The target was a DUF3263 domain-containing protein from Blastococcus sp. CCUG 61487, possibly a single domain of it: MADEDHAILRFADQWWRTPGAKEVAIVDQFGITPTRFYQRLAHLIRQPAAAAAEPVLVHRLQRILARRQARRHHTTGGQR

The starting binder was an antibody Fv: VH: EVQLVQSGAEVKKPGASVKVSCKASGYTFTNDLMHWVRQAPGQGLEWMGRINLDDGDANYAQKFQGRVTMTRDTSISTAYMELSRLRSDDTAVYYCARFQLYYWGQGTLVTVSS VL: QSVLTQPPSVSEAPRQRVTISCSGSSSNFGSSNFHWYQQLPGKAPKLLIYYNNSRPAGVSDRFSGSKSGTSASLAISGLQSEDEADYYCAALILFTRHEVFGGGTKLTVL

In silico complex, binder last:
Amino acid sequence: MADEDHAILRFADQWWRTPGAKEVAIVDQFGITPTRFYQRLAHLIRQPAAAAAEPVLVHRLQRILARRQARRHHTTGGQR
Amino acid sequence: EVQLVQSGAEVKKPGASVKVSCKASGYTFTNDLMHWVRQAPGQGLEWMGRINLDDGDANYAQKFQGRVTMTRDTSISTAYMELSRLRSDDTAVYYCARFQLYYWGQGTLVTVSS
Amino acid sequence: QSVLTQPPSVSEAPRQRVTISCSGSSSNFGSSNFHWYQQLPGKAPKLLIYYNNSRPAGVSDRFSGSKSGTSASLAISGLQSEDEADYYCAALILFTRHEVFGGGTKLTVL
């Protein structure tokens, strides 16, 4: 797994005081939008190399992204 | 493979300006930041600032605000750092680095002497 | 003078373990992640540890990192002569969005 991809994985699992602080840090540390960051992260965690290198982290990130996608779908429907 | 190749060593007089280039290859040039870090002889690493390679937005360390300008030319995958009003304590090796200071250029020695 | 404090030097015998400390204020670094760089004589810095405890590809597992509050530690086990280098910690101050390096620690293997 490329070091660039590994850094994305490790950043994604870091604790942030607020979601806004994380998104500012994404722009400031990677130079991309949060939307593009999460698109790259979603692609990355489906790759066998990522799961082989960081199986626990990838599983945790898959859960985090599934909740993020569920919130976006629910905000259009007004559900919890 | 990622490579950052910097321009050659420079000798400058006090009061002049220097512009160091950093050409990137082996990695998408945009969608990243380029950092500039210097190191005076026998001293530690000193972060100067960084530029967003997509939109050109730069953030400079307070010490260099007003003297440093960071730019890039995406058509040739090259970033630049210009330091003006040079003085002798600006003598240092200047490094470019990208991807959260993961990949480093070879360094450019800038000597400021009268 | 850096706002991240490292000892100026450390030394230890071959095959032993050494730690290098890095500390900063809670106001600047309470939420920061710490990175470590190795600089061999005459060379550019090389990333050794990122996000407190992650190793890049090609970095030996003899190197490890940890964080406690606003302090970070780099540990090097099984010391070898090629480990003689300067070591820098670094962190982002989130409030200013500036990167900061520690003052550096010279490691001597006796």

The site combined a helical stretch from Asp3 to Phe11, a loop from Gln14 to Trp16, and a second, largely helical stretch from Val24 to Arg36. VL CDR-L2 lay along the first helix, while loops from both chains converged around Asp28 and Gln29. Numbering is sequential along each chain; binder residues are marked VH or VL, and unmarked residues belong to the target. All structures and outcomes were computed rather than measured.

For the first mutant, VH L33Y, the predicted verdict was that binding worsened. VH Leu33, in CDR-H1, had rested against Asp28, Gln29 and Gly31, but the mutant could not be placed reliably on the target. The aromatic ring may have been too large for this close approach.

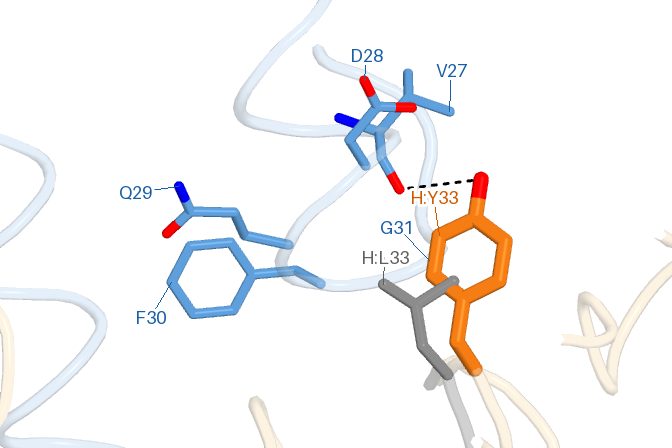
VH L33Y near target Val27 to Gly31, with the old side chain gray, the new one orange and target residues blue. These views use one predicted model apiece and draw its polar contacts as dashes; the text counts only contacts that most of the models share.

With VH R50N and VH Y102N together, the computed outlook was negative. VH Arg50 in CDR-H2 had formed a salt bridge with Asp28, and VH Tyr102 in CDR-H3 had packed against Asp3. Asparagine offered neither the charge nor the ring, and no dependable binding geometry emerged. Either loss could have been responsible.

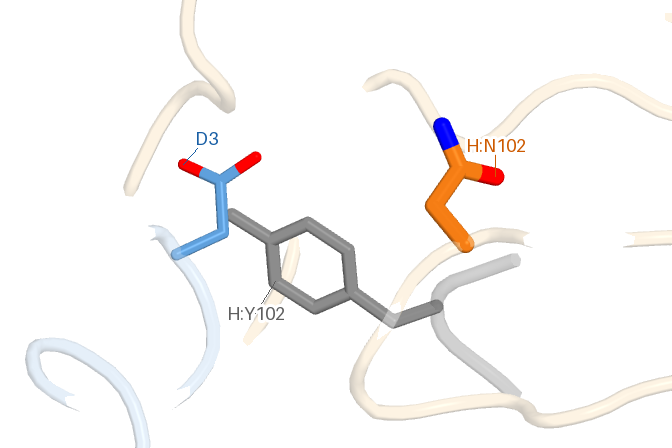
VH Y102N beside target Asp3.

The model estimated that VL N33T with VL R97L diminished binding. VL Asn33 in CDR-L1 had touched Gln14, while VL Arg97 in CDR-L3 had lain against Val24 and paired with Asp28. The mutant's placement was again uncertain. Removing a countercharge for Asp28 was a plausible cause, though it was not tested alone.

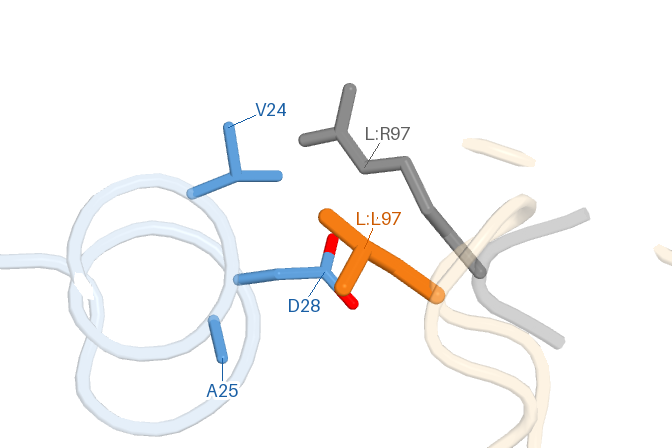
VL R97L, overlaid on the earlier design's pose, with target Val24, Ala25 and Asp28.

Swapping in VL L92F gave a much stronger predicted binder. In CDR-L3, VL Leu92 had touched only Gln29, whereas phenylalanine covered Asp28 too. VH Arg50 gained packing and a hydrogen bond to the Asp28 backbone, and VH Leu33 traded Asp28 for Phe30. The broader ring apparently seated this region better, outweighing lost contacts from VL Tyr51 to Gln29 and VH Tyr27 to Glu4. This became the best design so far.

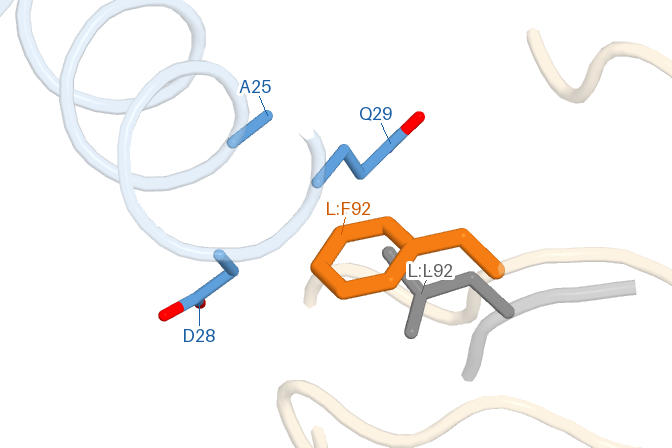
VL L92F with target Ala25, Asp28 and Gln29.

With VH Q100T and VL S54Y, the modelled interaction was severely undermined. VH Gln100 in CDR-H3 had packed on Gln29 and Phe30, which the shorter threonine scarcely reached. In CDR-L2, tyrosine pressed against His6 and Arg10, which serine had only grazed, but hydrogen bonds from VL Tyr50 to Asp3 and His6 and from VL Asn53 to Arg10 disappeared. Lost reach, crowding or both could explain the result.

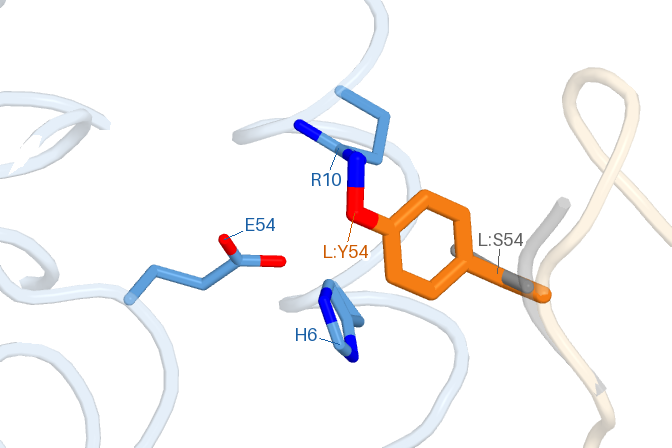
VL S54Y with target His6, Arg10 and Glu54.

VH Y27D, modelled next, appeared to impair binding greatly. VH Tyr27 in CDR-H1 had only brushed Glu4, but aspartate placed a negative charge close to that carboxylate. VH Arg50 also lost its packing and backbone hydrogen bond at Asp28. Repulsion probably made even this peripheral position costly.

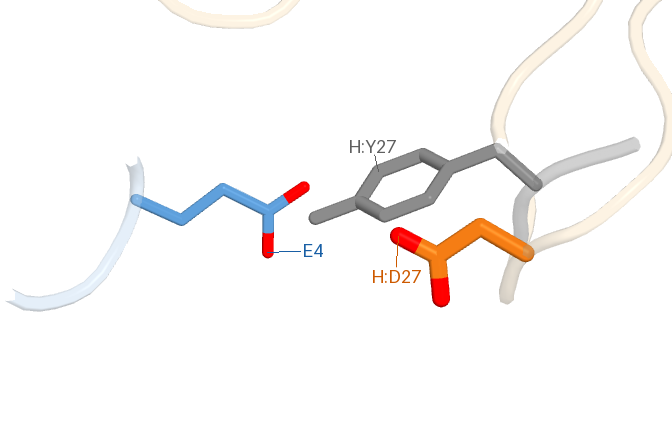
VH Y27D beside target Glu4.

For VH N52G with VL Y51F, the predicted verdict was weaker binding. Glycine gave up the faint contact of VH Asn52, in CDR-H2, with Gly31. In CDR-L2, phenylalanine kept the packing of VL Tyr51 on Ala7, Arg10 and Phe11, but a backbone hydrogen bond with Arg10 was lost, as were contacts from VL Tyr50 to Asp3. Since the missing hydroxyl could not directly explain a backbone bond, a small shift in seating seemed possible.

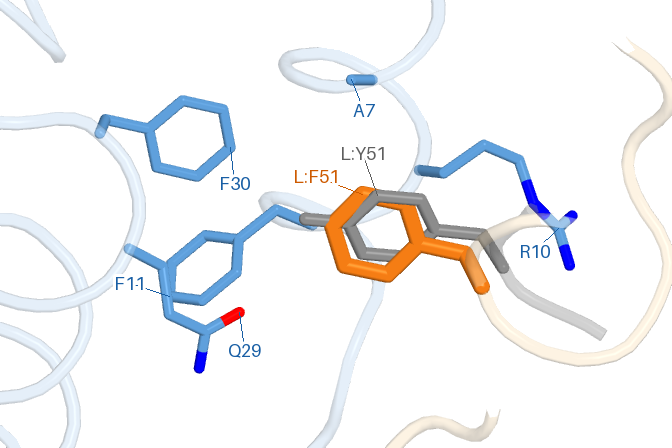
VL Y51F among target Ala7, Arg10, Phe11, Gln29 and Phe30.

For VH N31D, the computed outlook was strongly negative. VH Asn31 in CDR-H1 had skimmed Phe30 to Ile32 and Arg36; aspartate packed on Ile32 and formed a salt bridge with Arg36. Elsewhere, VL Ser31 lost its backbone hydrogen bond with Gln14, and VL Tyr50 its packing on Asp3. These contacts did not readily explain so large a decline, but an attractive ion pair was evidently no guarantee of a better interface.

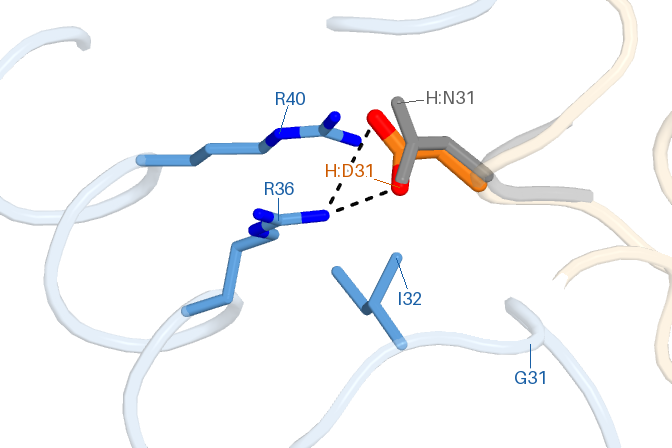
VH N31D with target Gly31, Ile32, Arg36 and Arg40.

The model estimated that VL S31Y with VL P56R boosted binding. In CDR-L1, tyrosine preserved the backbone hydrogen bond with Gln14 and added packing on Trp15, a suitable partner for an aromatic ring. VL Arg56, like the proline before it, stayed at the fringe of Asp3. VL Ser54 gained a hydrogen bond to Arg10, while VH Tyr102 lost one to Asp3. The Trp15 contact was the most visible explanation, though neither mutation was isolated. Both entered the best design so far.

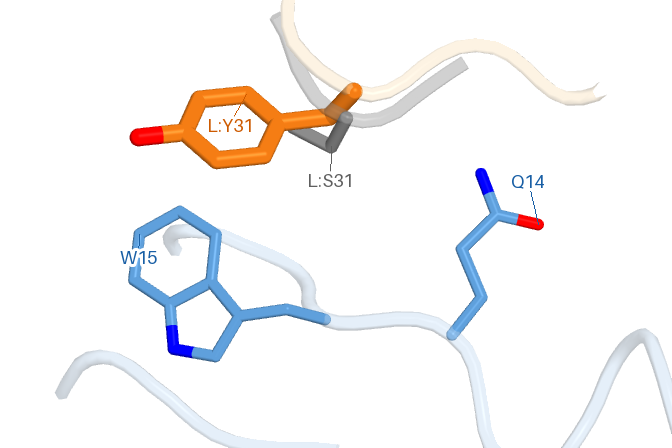
VL S31Y with target Gln14 and Trp15.

Swapping in VH Q100H produced a weaker predicted binder. VH Gln100 had hydrogen-bonded to Gln29 and packed on Phe30, whereas histidine merely lay against Gln29. VH Tyr103 also lost its hydrogen bond to Glu4. Taken with the earlier threonine, this suggested that the position needed glutamine's reach and flexibility.

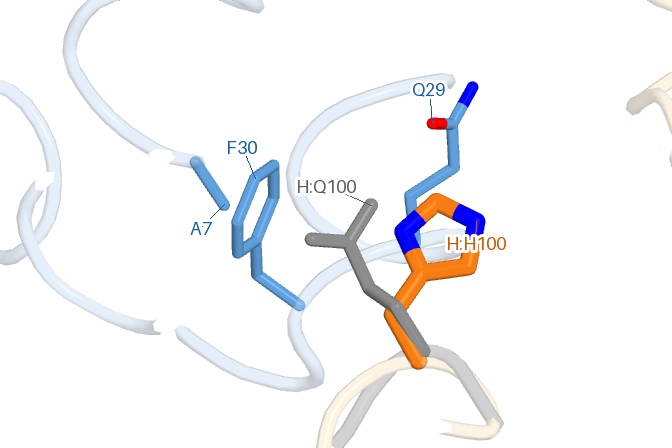
VH Q100H with target Ala7, Gln29 and Phe30.

With VH R50Y and VL F92R, the computed interaction was badly undermined. VH Tyr50 still packed on and hydrogen-bonded to Asp28 but could not form a salt bridge. VL Arg92 bonded to the Asp28 backbone and touched Gln29, without the ring's packing on Asp28. Contacts with Phe30, Ala7 and Trp16 were lost elsewhere. Moving the arginine to the other chain apparently reproduced neither the original ion pair nor the aromatic cover.

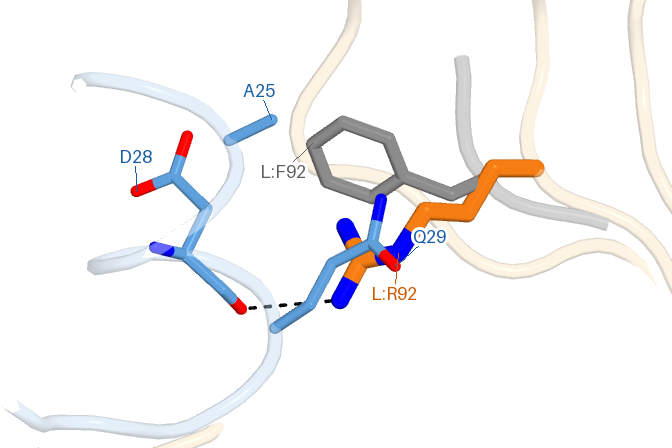
VL F92R with target Ala25, Asp28 and Gln29.

When VH Y102F and VL S54V were modelled together, they appeared to enhance binding. VH Phe102 kept the packing on Asp3 and Ala7, shedding a hydroxyl that no longer bonded to the target. VL Val54 exchanged serine's hydrogen bond to Arg10 for packing on His6 and Arg10, and VL Tyr50 traded a hydrogen bond to His6 for one to the Asp3 backbone. A compact nonpolar group may have suited this helix face better than the earlier tyrosine, though the credit could not be divided. Both mutations joined the best design so far.

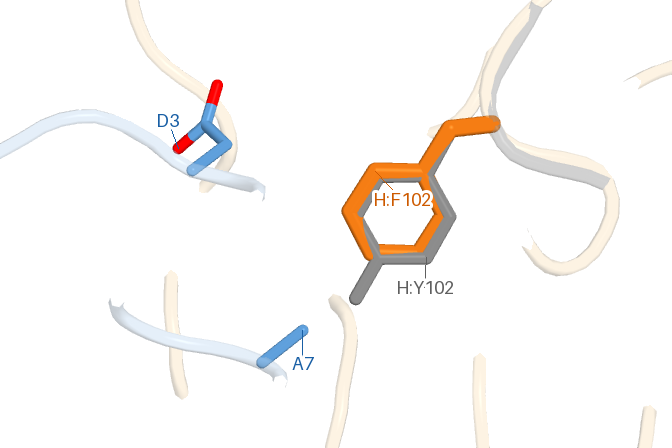
VH Y102F with target Asp3 and Ala7.

For VL Y50I with VL Y51K, the predicted verdict was much weaker binding. Isoleucine at framework position VL 50 kept packing on Asp3 and Ala7, but lost His6 and the tyrosine's hydrogen bonds to Asp3. VL Lys51 gained a hydrogen bond to Gln29 but no longer touched Phe11, and brought positive charge near Arg10. VH Arg50 also loosened on Asp28. The adjacent tyrosines seemed to supply a blend of flat surface and polarity that these replacements lacked.

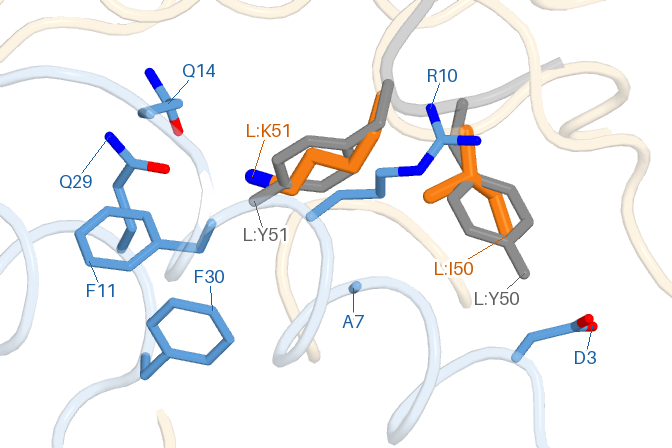
VL Y50I and VL Y51K with target Asp3, Ala7, Arg10, Phe11 and Gln29.

For VH N31D with VH L33N, the computed outlook was neutral. VH Asp31 again packed on Ile32 and paired with Arg36. VH Asn33 exchanged leucine's packing on Gln29, Phe30 and Gly31 for hydrogen bonds to the backbone of Val27 and Asp28. These may have offset the aspartate's earlier penalty, although the surrounding design had also changed. Neither mutation was retained.

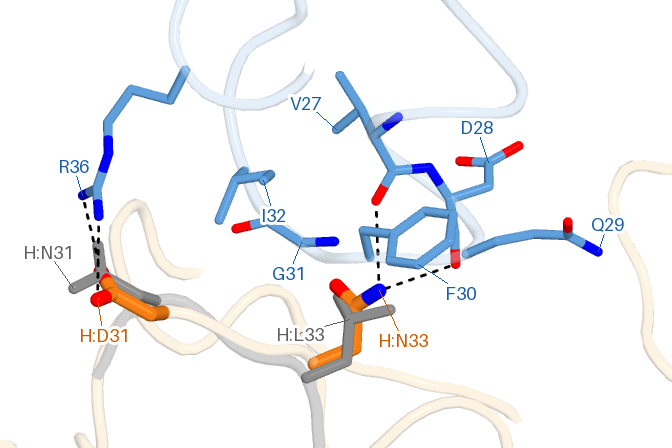
VH N31D and VH L33N along target Val27 to Ile32 and Arg36.

The model estimated that VL A57Y with VL L94F did not appreciably change binding. VL position 57 bonded to Asp3 through its backbone, which tyrosine did as well as alanine. In CDR-L3, phenylalanine packed on Trp16 as leucine had. VL Tyr31 lost its backbone hydrogen bond with Gln14, and the pair was not kept.

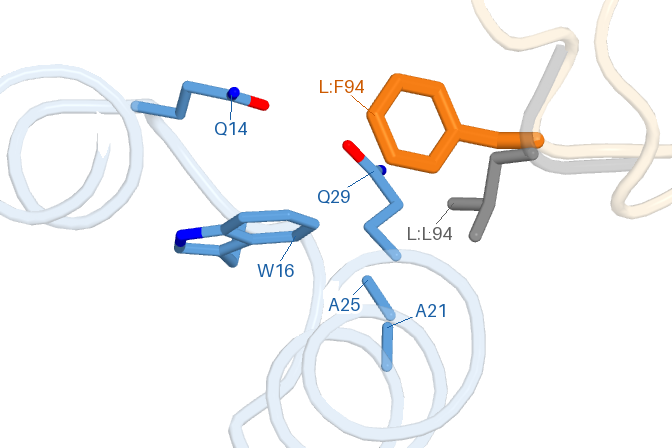
VL L94F with target Gln14, Trp16 and Ala21.

Swapping in VL L94F alone left predicted binding level with the best design so far. Trp16 remained the only partner, suggesting that either hydrophobic side chain sufficed and that the previous mutant had concealed no large opposing effects. VL Leu94 stayed.

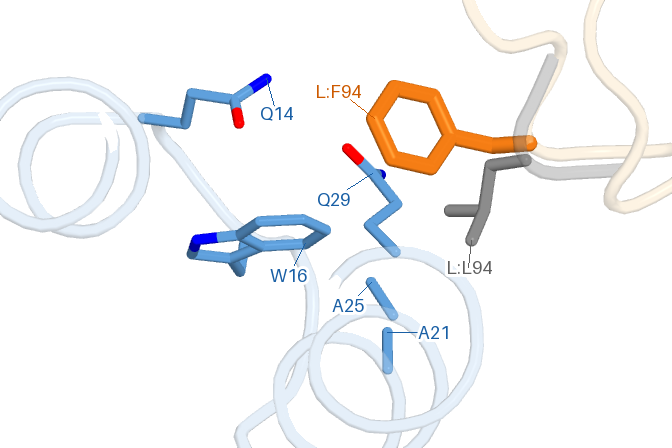
VL L94F near target Trp16, Ala21 and Ala25.

With VL R55E, the modelled interaction was essentially undisturbed. This CDR-L2 position was in only marginal contact with Asp3 before and after, probably too distant for the charge reversal to matter. The arginine was kept.

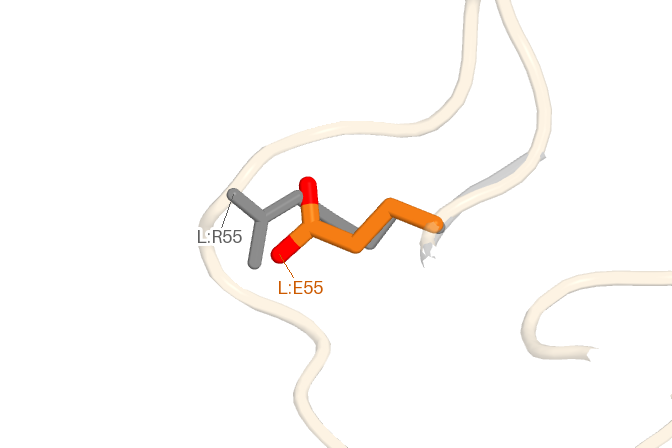
VL R55E, with no target residue near enough to be drawn.

Modelled together, VL Y51I and VL F92M appeared to impair binding severely. VL Ile51 still packed on Ala7, Arg10 and Phe11 but lost the backbone hydrogen bond with Arg10, and VL Met92 still touched Asp28 and Gln29. VL Arg56 gained a salt bridge with Asp3, but VH Arg50 lost its own with Asp28, and VH Leu33 and VH Phe102 each shed packing. The rings may have helped position their neighbours in a way that nonaromatic side chains did not.

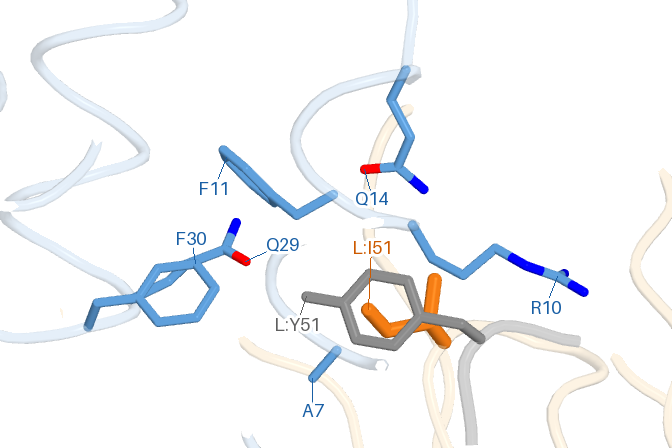
VL Y51I among target Ala7, Arg10, Phe11, Gln29 and Phe30.

The best design overall carried VH Y102F and VL S31Y, S54V, P56R and L92F. It had a confidently modelled interface and was predicted to bind far better than the start: VH: EVQLVQSGAEVKKPGASVKVSCKASGYTFTNDLMHWVRQAPGQGLEWMGRINLDDGDANYAQKFQGRVTMTRDTSISTAYMELSRLRSDDTAVYYCARFQLFYWGQGTLVTVSS VL: QSVLTQPPSVSEAPRQRVTISCSGSSSNFGYSNFHWYQQLPGKAPKLLIYYNNVRRAGVSDRFSGSKSGTSASLAISGLQSEDEADYYCAAFILFTRHEVFGGGTKLTVL

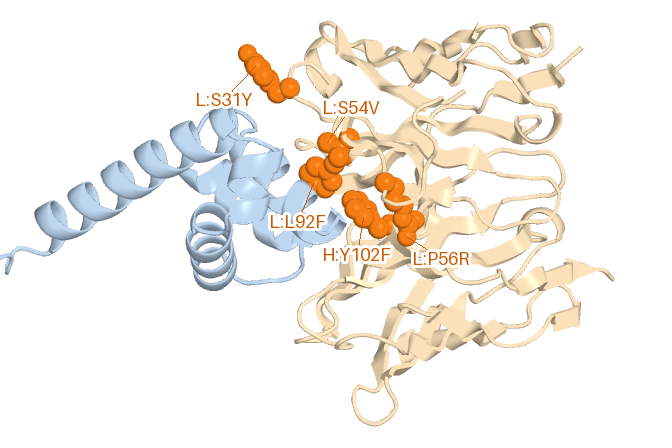
The final complex, with the target pale blue, the binder pale orange and the mutated side chains as orange spheres.

The predictions favored a binder that enclosed Asp28 and Gln29, with arginines at VH 50 and VL 97 for charge, glutamine at VH 100 for reach, leucine at VH 33 and phenylalanine at VL 92, the one gain traced to a single mutation. Along the first helix they favored tyrosines at VL 50 and 51, phenylalanine at VH 102 and a compact valine at VL 54. The tryptophan loop suited tyrosine at VL 31 against Trp15, and either leucine or phenylalanine at VL 94 against Trp16. Several of these preferences rested on paired mutations.

The predictions argued against an acid beside Glu4, tyrosine at VH 33, aspartate alone at VH 31, and designs that removed the arginines at Asp28 or the rings at VL 50, 51 and 92. On the whole, they rewarded added packing that preserved the existing polar network more than they rewarded new salt bridges at its edge.